Target, the flagellar export chaperone FliS from Brevibacillus: MNQYAVSNPYMKNSIETASPSKLLLMLFDGAIKYTKLAIQATEKNNVQDAHRYNVRVQDIFDELMATLDFSYPISKELYSLYEYMNYRMAEGNMKKDVAPLNEVLAFLLEYKAVWAETALKEKAHG

Starting design, an 80-residue minibinder: SFLASGLSPRERYRRVLDQFGRENAPDVFGDSEEARAARSKLLGDLKRDMSPAERADIDDLLDPDLSDEERRRRRRARRQ

In silico complex, binder last:
Amino acid sequence: MNQYAVSNPYMKNSIETASPSKLLLMLFDGAIKYTKLAIQATEKNNVQDAHRYNVRVQDIFDELMATLDFSYPISKELYSLYEYMNYRMAEGNMKKDVAPLNEVLAFLLEYKAVWAETALKEKAHG
Amino acid sequence: SFLASGLSPRERYRRVLDQFGRENAPDVFGDSEEARAARSKLLGDLKRDMSPAERADIDDLLDPDLSDEERRRRRRARRQ
């Protein structure tokens, strides 16, 4: 049986009813995908695609930064971290250099793993 | 500034991620109607580029009944 056809990704319920944690994890997966695409486009000297994918990653980091609750002590550290990641994305795009982009990719993969454990706890409480 | 310490960026982000995981800090992100709408809009833009396999990975990640090993097995089965 083709489970992917049953769980069709354009169905309205997959995004509009997702838990807060699932929405954020999907943004992290998007950032990972677009960072990989930006790296590939940079390697192929596809300047327009490299820029387009880079901006999508920056938009995700901007959203994460914009909605931090600064009543939590960790939020200041997370803000600085996302600001640094945005700086590295912009640097890689401007210089056509994949090294800063690979640094962001490595961070995103580690962050997703930590977030997944945290999201599991949120689901258990929710 | 993230660069202001005597530690490398890699050392700095590892410390931040360790603290984040220990403190169960997903609540640090806002859940207002405006925040949810903005995230949903961004996800809508990304939906055109995500495959069904990528979405299934997220569903598996949020399933409390799946072990980490089973999640990795399913992810490998979906990818080439």

The site was a broad, mostly helical surface of FliS. Binder helix 1 lay against target Leu78, Leu81, Phe107, Tyr111 and Trp115, the next loop ran along target Thr67 to Tyr72, and helices 2 and 3 covered the region around target Leu27 and Lys33. All structures and outcomes here came from computational prediction, and real binding may differ. Below, substituted residues are the binder's, and the partners they touch are the target's.

## Mutant 1: D59E + D63E

Asp59 in helix 3 formed a salt bridge with target Lys22, while loop residue Asp63 only grazed Leu120 and Lys123. With D59E + D63E introduced, binding was predicted to weaken. Binder Glu59 had no stable partner, and binder Glu63 only brushed Lys22. The lost bridge may explain the result: preserving a charge does not preserve its geometry.

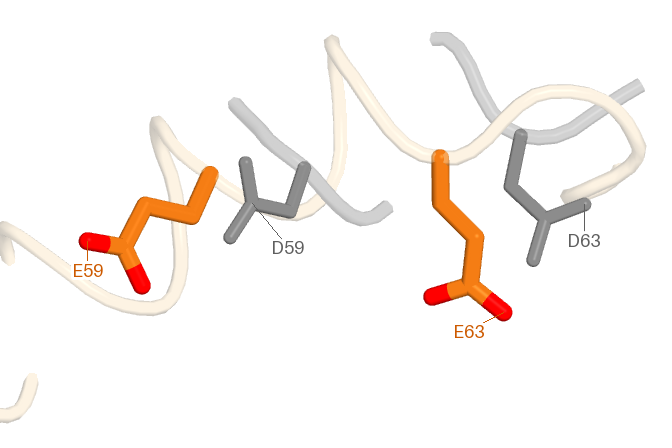
D59E + D63E with the old binder laid onto the new pose, old side chains gray and new ones orange; target residues, blue elsewhere, are too distant to be drawn. The close-ups each come from a single predicted structure, whose polar contacts are dashed; the description keeps to bonds found in a majority of the models.

## Mutant 2: A35N + E54Q

Ala35 in helix 2 touched target Thr67, and Glu54 in helix 3 formed a salt bridge with Lys33. In this mutant, predicted recognition of FliS was far poorer than in the working design. No reliable pose emerged. Glutamine cannot form that salt bridge, and asparagine might crowd Thr67, but either could have been responsible.

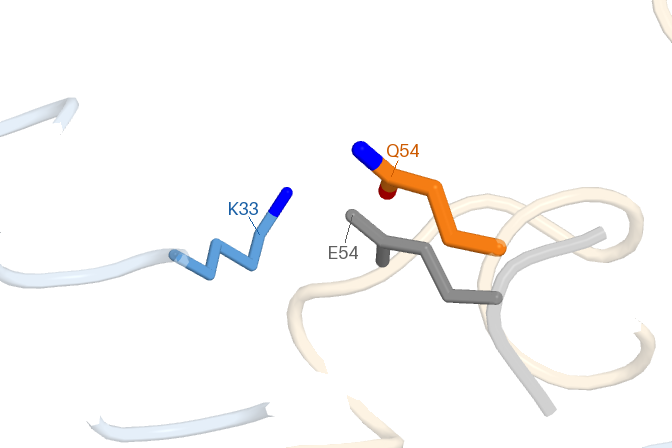
E54Q beside target Lys33, with the mutant laid onto the earlier pose.

## Mutant 3: L42S + L61A

Leu42 in helix 2 rested against target Leu27 and Glu63, and Leu61 in helix 3 against Leu25 and Ala116. In a word, the prediction for L42S + L61A was worse. Ser42 hardly reached its old partners, and Ala61 only skimmed Asp29. Shortening both leucines probably gave up useful hydrophobic burial.

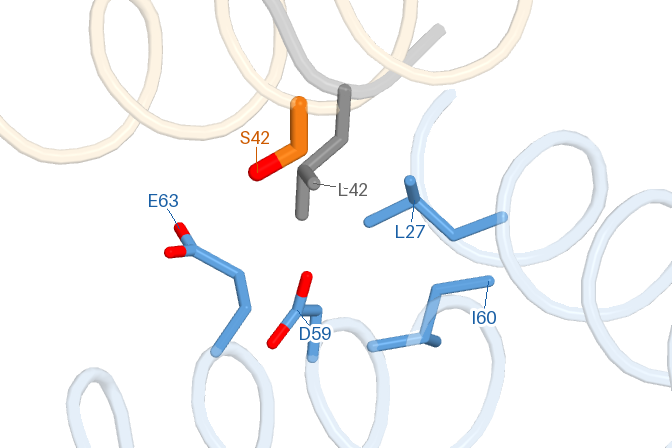
L42S with target Leu27, Asp59, Ile60 and Glu63.

## Mutant 4: P9K

Pro9 in helix 1 lay against target Tyr84. With P9K, the complex was expected to form less readily, and the binder could not be placed with confidence. Proline offers an aromatic ring a compact nonpolar face and often suits the start of a helix; a flexible, charged lysine may have served less well in either role.

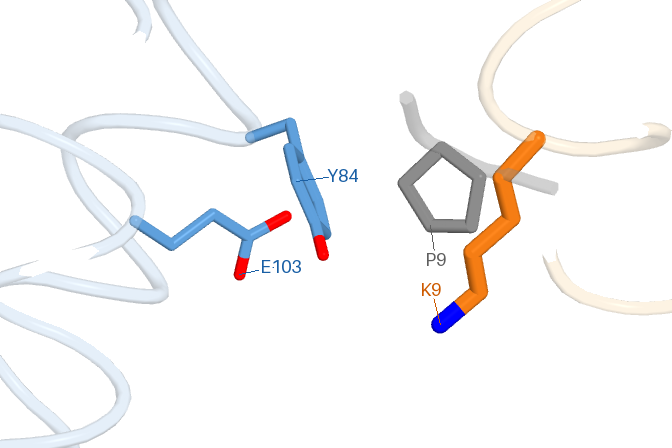
P9K near target Tyr84 and Glu103, with the mutant laid onto the earlier pose.

## Mutant 5: F2L

Phe2, in the N-terminal loop, contacted target Ser80, Leu81 and Tyr84. The F2L mutant was dropped, with weaker predicted binding. Leu2 touched Glu77 and Leu81 but missed Ser80 and Tyr84, and binder Arg12 lost its salt bridge to Glu77. The broader aromatic ring seemed to cover this patch better.

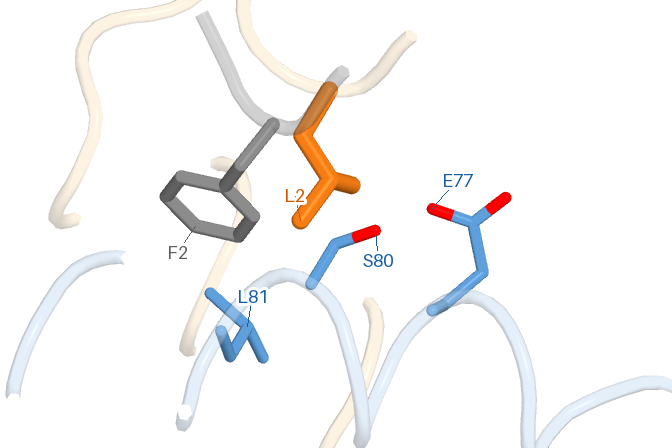
F2L with target Glu77, Ser80 and Leu81, the old binder laid onto the new pose.

## Mutant 6: F29E + R55D

Loop residue Phe29 sat among target Leu24, Leu64, Leu68, Tyr82 and Trp115; Arg55 in helix 3 had no lasting target contact. Introducing F29E + R55D was predicted to weaken binding. No dependable pose was found. The cost of putting a carboxylate in a hydrophobic pocket was the likeliest cause, although R55D may have contributed.

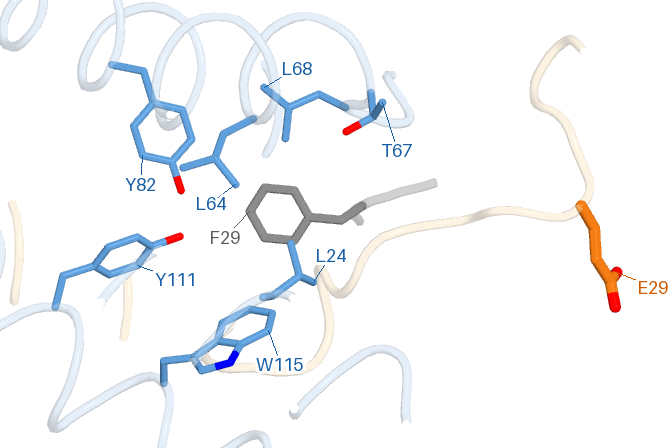
F29E amid target Leu24, Leu64, Leu68, Tyr82 and Trp115, with the mutant laid onto the earlier pose.

## Mutant 7: Q19F + V28W

Gln19 in helix 1 touched target Ile74. Loop residue Val28 lay against Tyr72 and made a backbone hydrogen bond with Asp69. Modelled recognition of the target was far poorer than for the working design, and the pose was unresolved. Tryptophan may have been too bulky for the loop to stay seated, but its effect was not separated from that of Phe19.

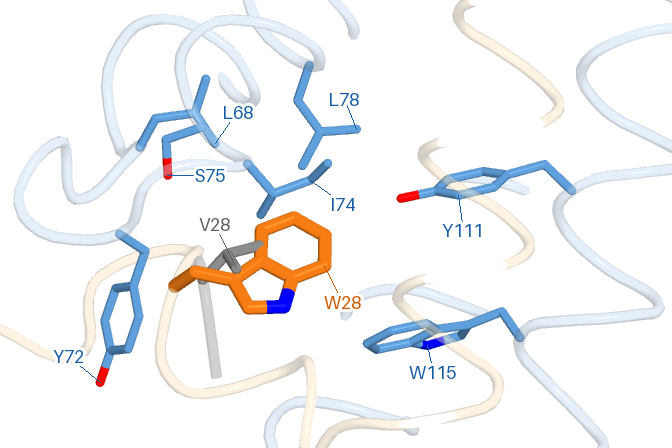
V28W with target Leu68, Tyr72, Ile74, Leu78 and Trp115.

## Mutant 8: G30K

Loop residue Gly30 made a backbone hydrogen bond with target Thr67. The one-word prediction for G30K was better, and it became the working design. Lys30 kept that bond and added side-chain contact with Thr67 and Asp69, plausibly helped by a positive charge near an acidic residue. Binder Arg39 also gained a salt bridge to target Glu63, but that had appeared in mutants 1 and 5 too, so it was not sufficient for improvement.

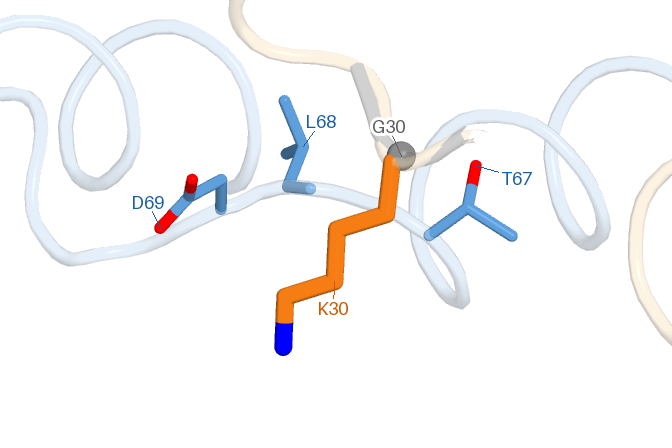
G30K with target Thr67, Leu68 and Asp69.

## Mutant 9: Y13F + D45Q

In the working design, Tyr13 in helix 1 contacted target Leu81, Tyr84, Glu103 and Phe107. Asp45 in helix 2 had a salt bridge with Arg56 and a backbone hydrogen bond to Tyr34. After Y13F + D45Q, the complex was predicted to form more readily, and both were carried forward.

Phe13 kept Leu81 and Phe107 but traded its other partners for Glu110 and Tyr111. Gln45 still touched Arg56, without either polar interaction. Losing the hydroxyl may have let the ring settle better into a largely nonpolar groove, though neither substitution was tested alone.

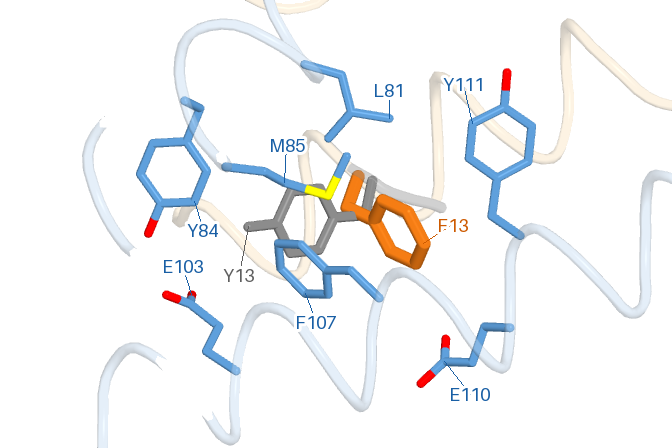
Y13F with target Leu81, Tyr84, Phe107, Glu110 and Tyr111.

## Mutant 10: F13E + V28M + L42Y

Phe13 occupied the groove just described. Val28 now touched target Leu68, Tyr72 and Leu78, and Leu42 touched target Leu27, Asp59 and Glu63. This mutant was set aside, as its predicted binding was far worse. Glu13 retained only Leu81 and sat near the like charge of Glu110. Met28 kept the backbone bond to Asp69 but exchanged Leu68 and Leu78 for Ile74, while Tyr42 lost Leu27. Repulsion and poorer hydrophobic contact probably combined.

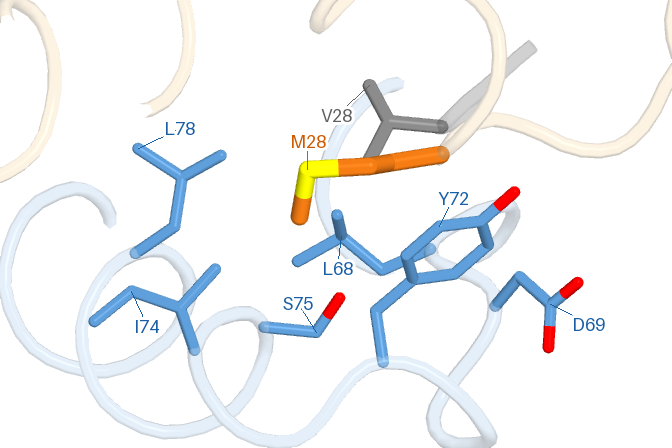
V28M with target Leu68, Asp69, Tyr72, Ile74 and Leu78.

## Mutant 11: L42H

Leu42 lay between target Leu27 and the acidic Asp59 and Glu63. With L42H introduced, binding was expected to weaken. His42 kept all these partners and added Ile60, so the contacts did not explain the loss. A polar ring may be costlier to bury here than leucine, which would fit the serine and tyrosine mutants, although those carried other substitutions.

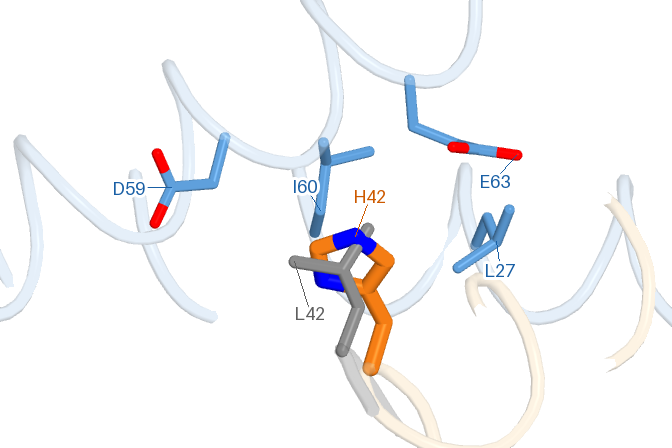
L42H with target Leu27, Asp59, Ile60 and Glu63.

## Mutant 12: F2R + R39E + L43K

Phe2 touched target Ser80 and Leu81. In helix 2, Arg39 lay along Leu23, Leu24 and Leu27, with a salt bridge to target Glu63 and a hydrogen bond to Thr67, while Leu43 contacted Leu23, Met26 and Leu27. Predicted recognition fell far below that of the working design, and no trustworthy pose remained. Glu39 would be expected to repel Glu63, and the other two substitutions brought charges to nonpolar patches; any could have done the damage.

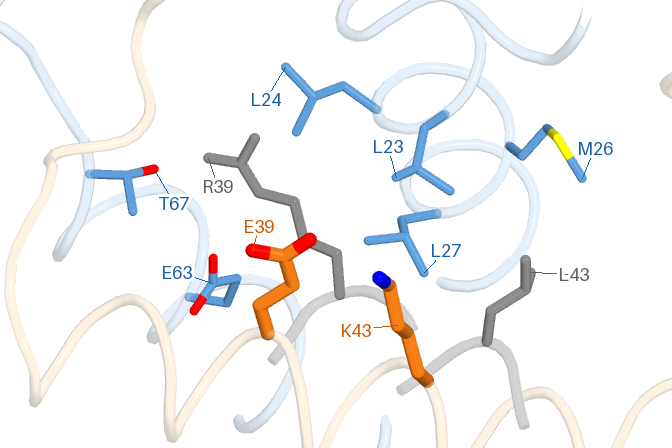
R39E + L43K near target Leu23, Met26, Leu27, Glu63 and Thr67, with the mutant laid onto the earlier pose.

## Mutant 13: Q19F + P26N + L61R

Gln19 touched target Ile74, loop residue Pro26 touched Glu122, and Leu61 now touched Met26. Put briefly, the predicted outcome was far worse. Phe19 stayed on Ile74, Asn26 reached Ser21 and hydrogen-bonded to Trp115, and Arg61 kept Met26 while adding a salt bridge to Asp29 and a backbone bond to Lys22. These gains did not account for the result. More telling, perhaps, binder Phe20 lost Trp115 and binder Phe29 lost Tyr82, suggesting disturbed aromatic packing.

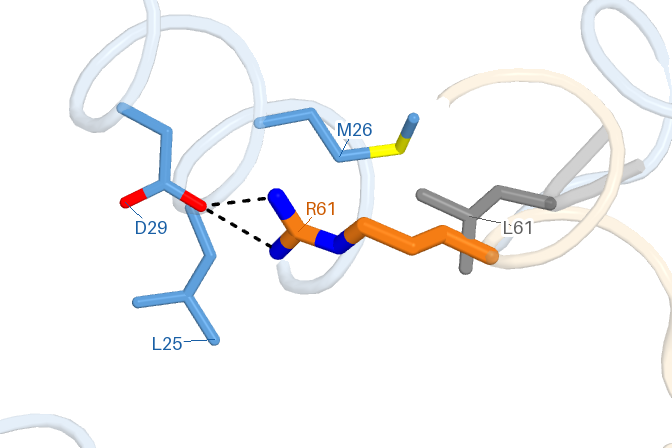
L61R with target Leu25, Met26 and Asp29.

## Mutant 14: K30G + E54R

Lys30 bonded to the backbone of target Thr67 and touched Asp69, and Glu54 paired with Lys33. With K30G + E54R, the complex was predicted to form far less readily. The binder adopted a different pose, in which Gly30 had no stable contact and Arg54 paired with target Glu63. Since the starting design had held its pose with Gly30, charge reversal opposite Lys33 was the likelier cause of the move.

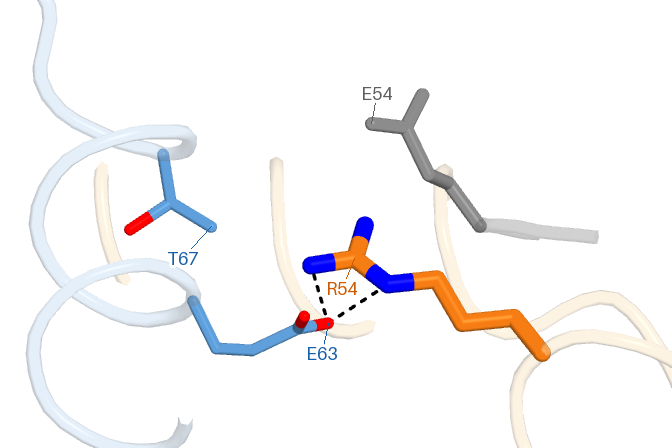
E54R with target Glu63 and Thr67, the old binder laid onto the new pose.

## Mutant 15: F20M + K30H + R39K

Phe20 in helix 1 contacted target Leu78, Tyr111, Val114 and Trp115. Lys30 held Thr67 and Asp69, and Arg39 held Glu63, Thr67 and the neighbouring target leucines. This mutant was dropped for weaker computed binding. Met20 swapped Leu78 for Ile74, His30 kept the lysine's contacts, and Lys39 kept its polar interactions but lost Leu23 and Leu24. Binder Phe29 also lost Trp115. Looser nonpolar packing was a plausible cause, with no single substitution isolated.

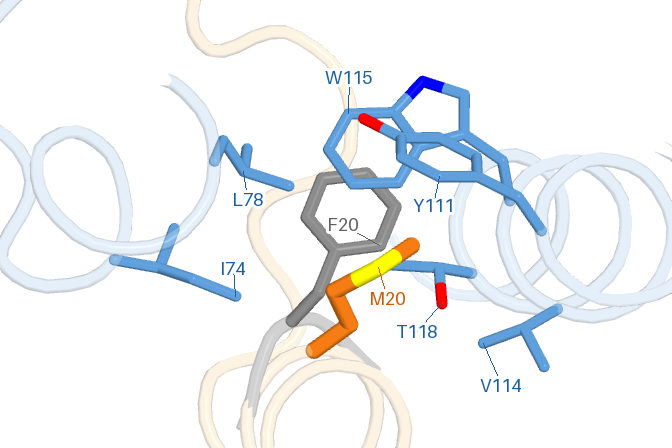
F20M with target Ile74, Leu78, Tyr111, Val114 and Trp115.

## Mutant 16: G21R + F29Y + G44L

Gly21 in helix 1 only grazed target Val114 and Thr118, Phe29 filled the pocket around Leu64, Tyr82 and Trp115, and Gly44 in helix 2 had no steady partner. Introducing G21R + F29Y + G44L was predicted to improve binding, and all were retained.

Arg21 lay against Val114 and formed a salt bridge with Glu117. Tyr29 kept the pocket contacts, added target Phe28, and hydrogen-bonded to Tyr82 and Tyr111, so its hydroxyl had partners to offset burial. Leu44 reached Ile15. Replacing glycines may also have steadied the helices, but the credit could not be divided.

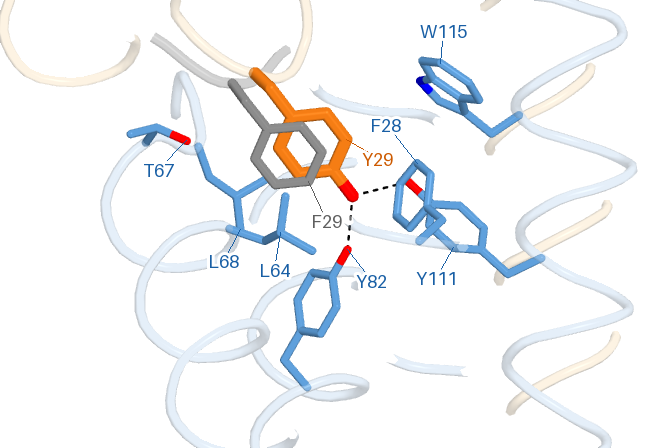
F29Y with target Phe28, Leu64, Leu68, Tyr82, Tyr111 and Trp115.

## The final design

Mutant 16 was the best overall, with a confidently modelled interface and far better predicted binding than the start. It carried Y13F + G21R + F29Y + G30K + G44L + D45Q.

Final sequence: SFLASGLSPRERFRRVLDQFRRENAPDVYKDSEEARAARSKLLLQLKRDMSPAERADIDDLLDPDLSDEERRRRRRARRQ

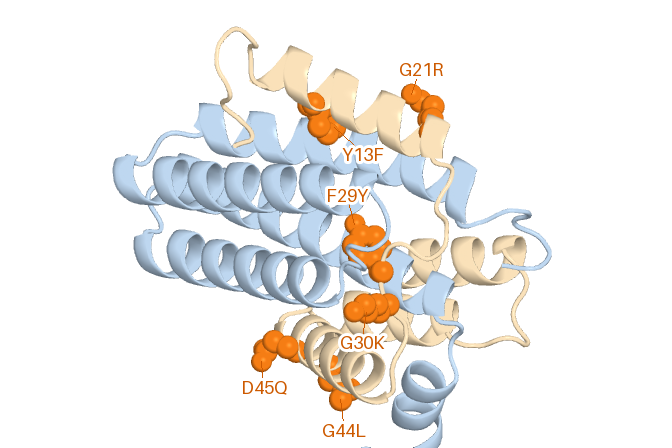
The final complex, target pale blue and binder pale orange, with side chains that differ from the start shown as orange spheres.

## What FliS wanted from a binder

The predictions favored aromatic anchors at binder positions 13, 20 and 29: phenylalanines along the target groove from Leu81 to Trp115, and a tyrosine within hydrogen-bonding reach of target Tyr82 and Tyr111. They also favored Phe2 and Pro9 against target Tyr84, a compact Val28, and leucines at 42, 43 and 44 over the patch from target Ile15 to Leu27.

Around these anchors, the preferred designs matched charges: binder Arg21 to target Glu117, Lys30 near Asp69, Arg39 to Glu63, and Glu54 to Lys33. Of these preferences, only those at positions 2, 9, 30 and 42 were tested by single substitutions.

The predictions argued against charges in nonpolar pockets, like charges facing each other, shortened hydrophobic side chains and extra bulk at position 28. New contacts tended to accompany improvement when the existing anchors stayed seated.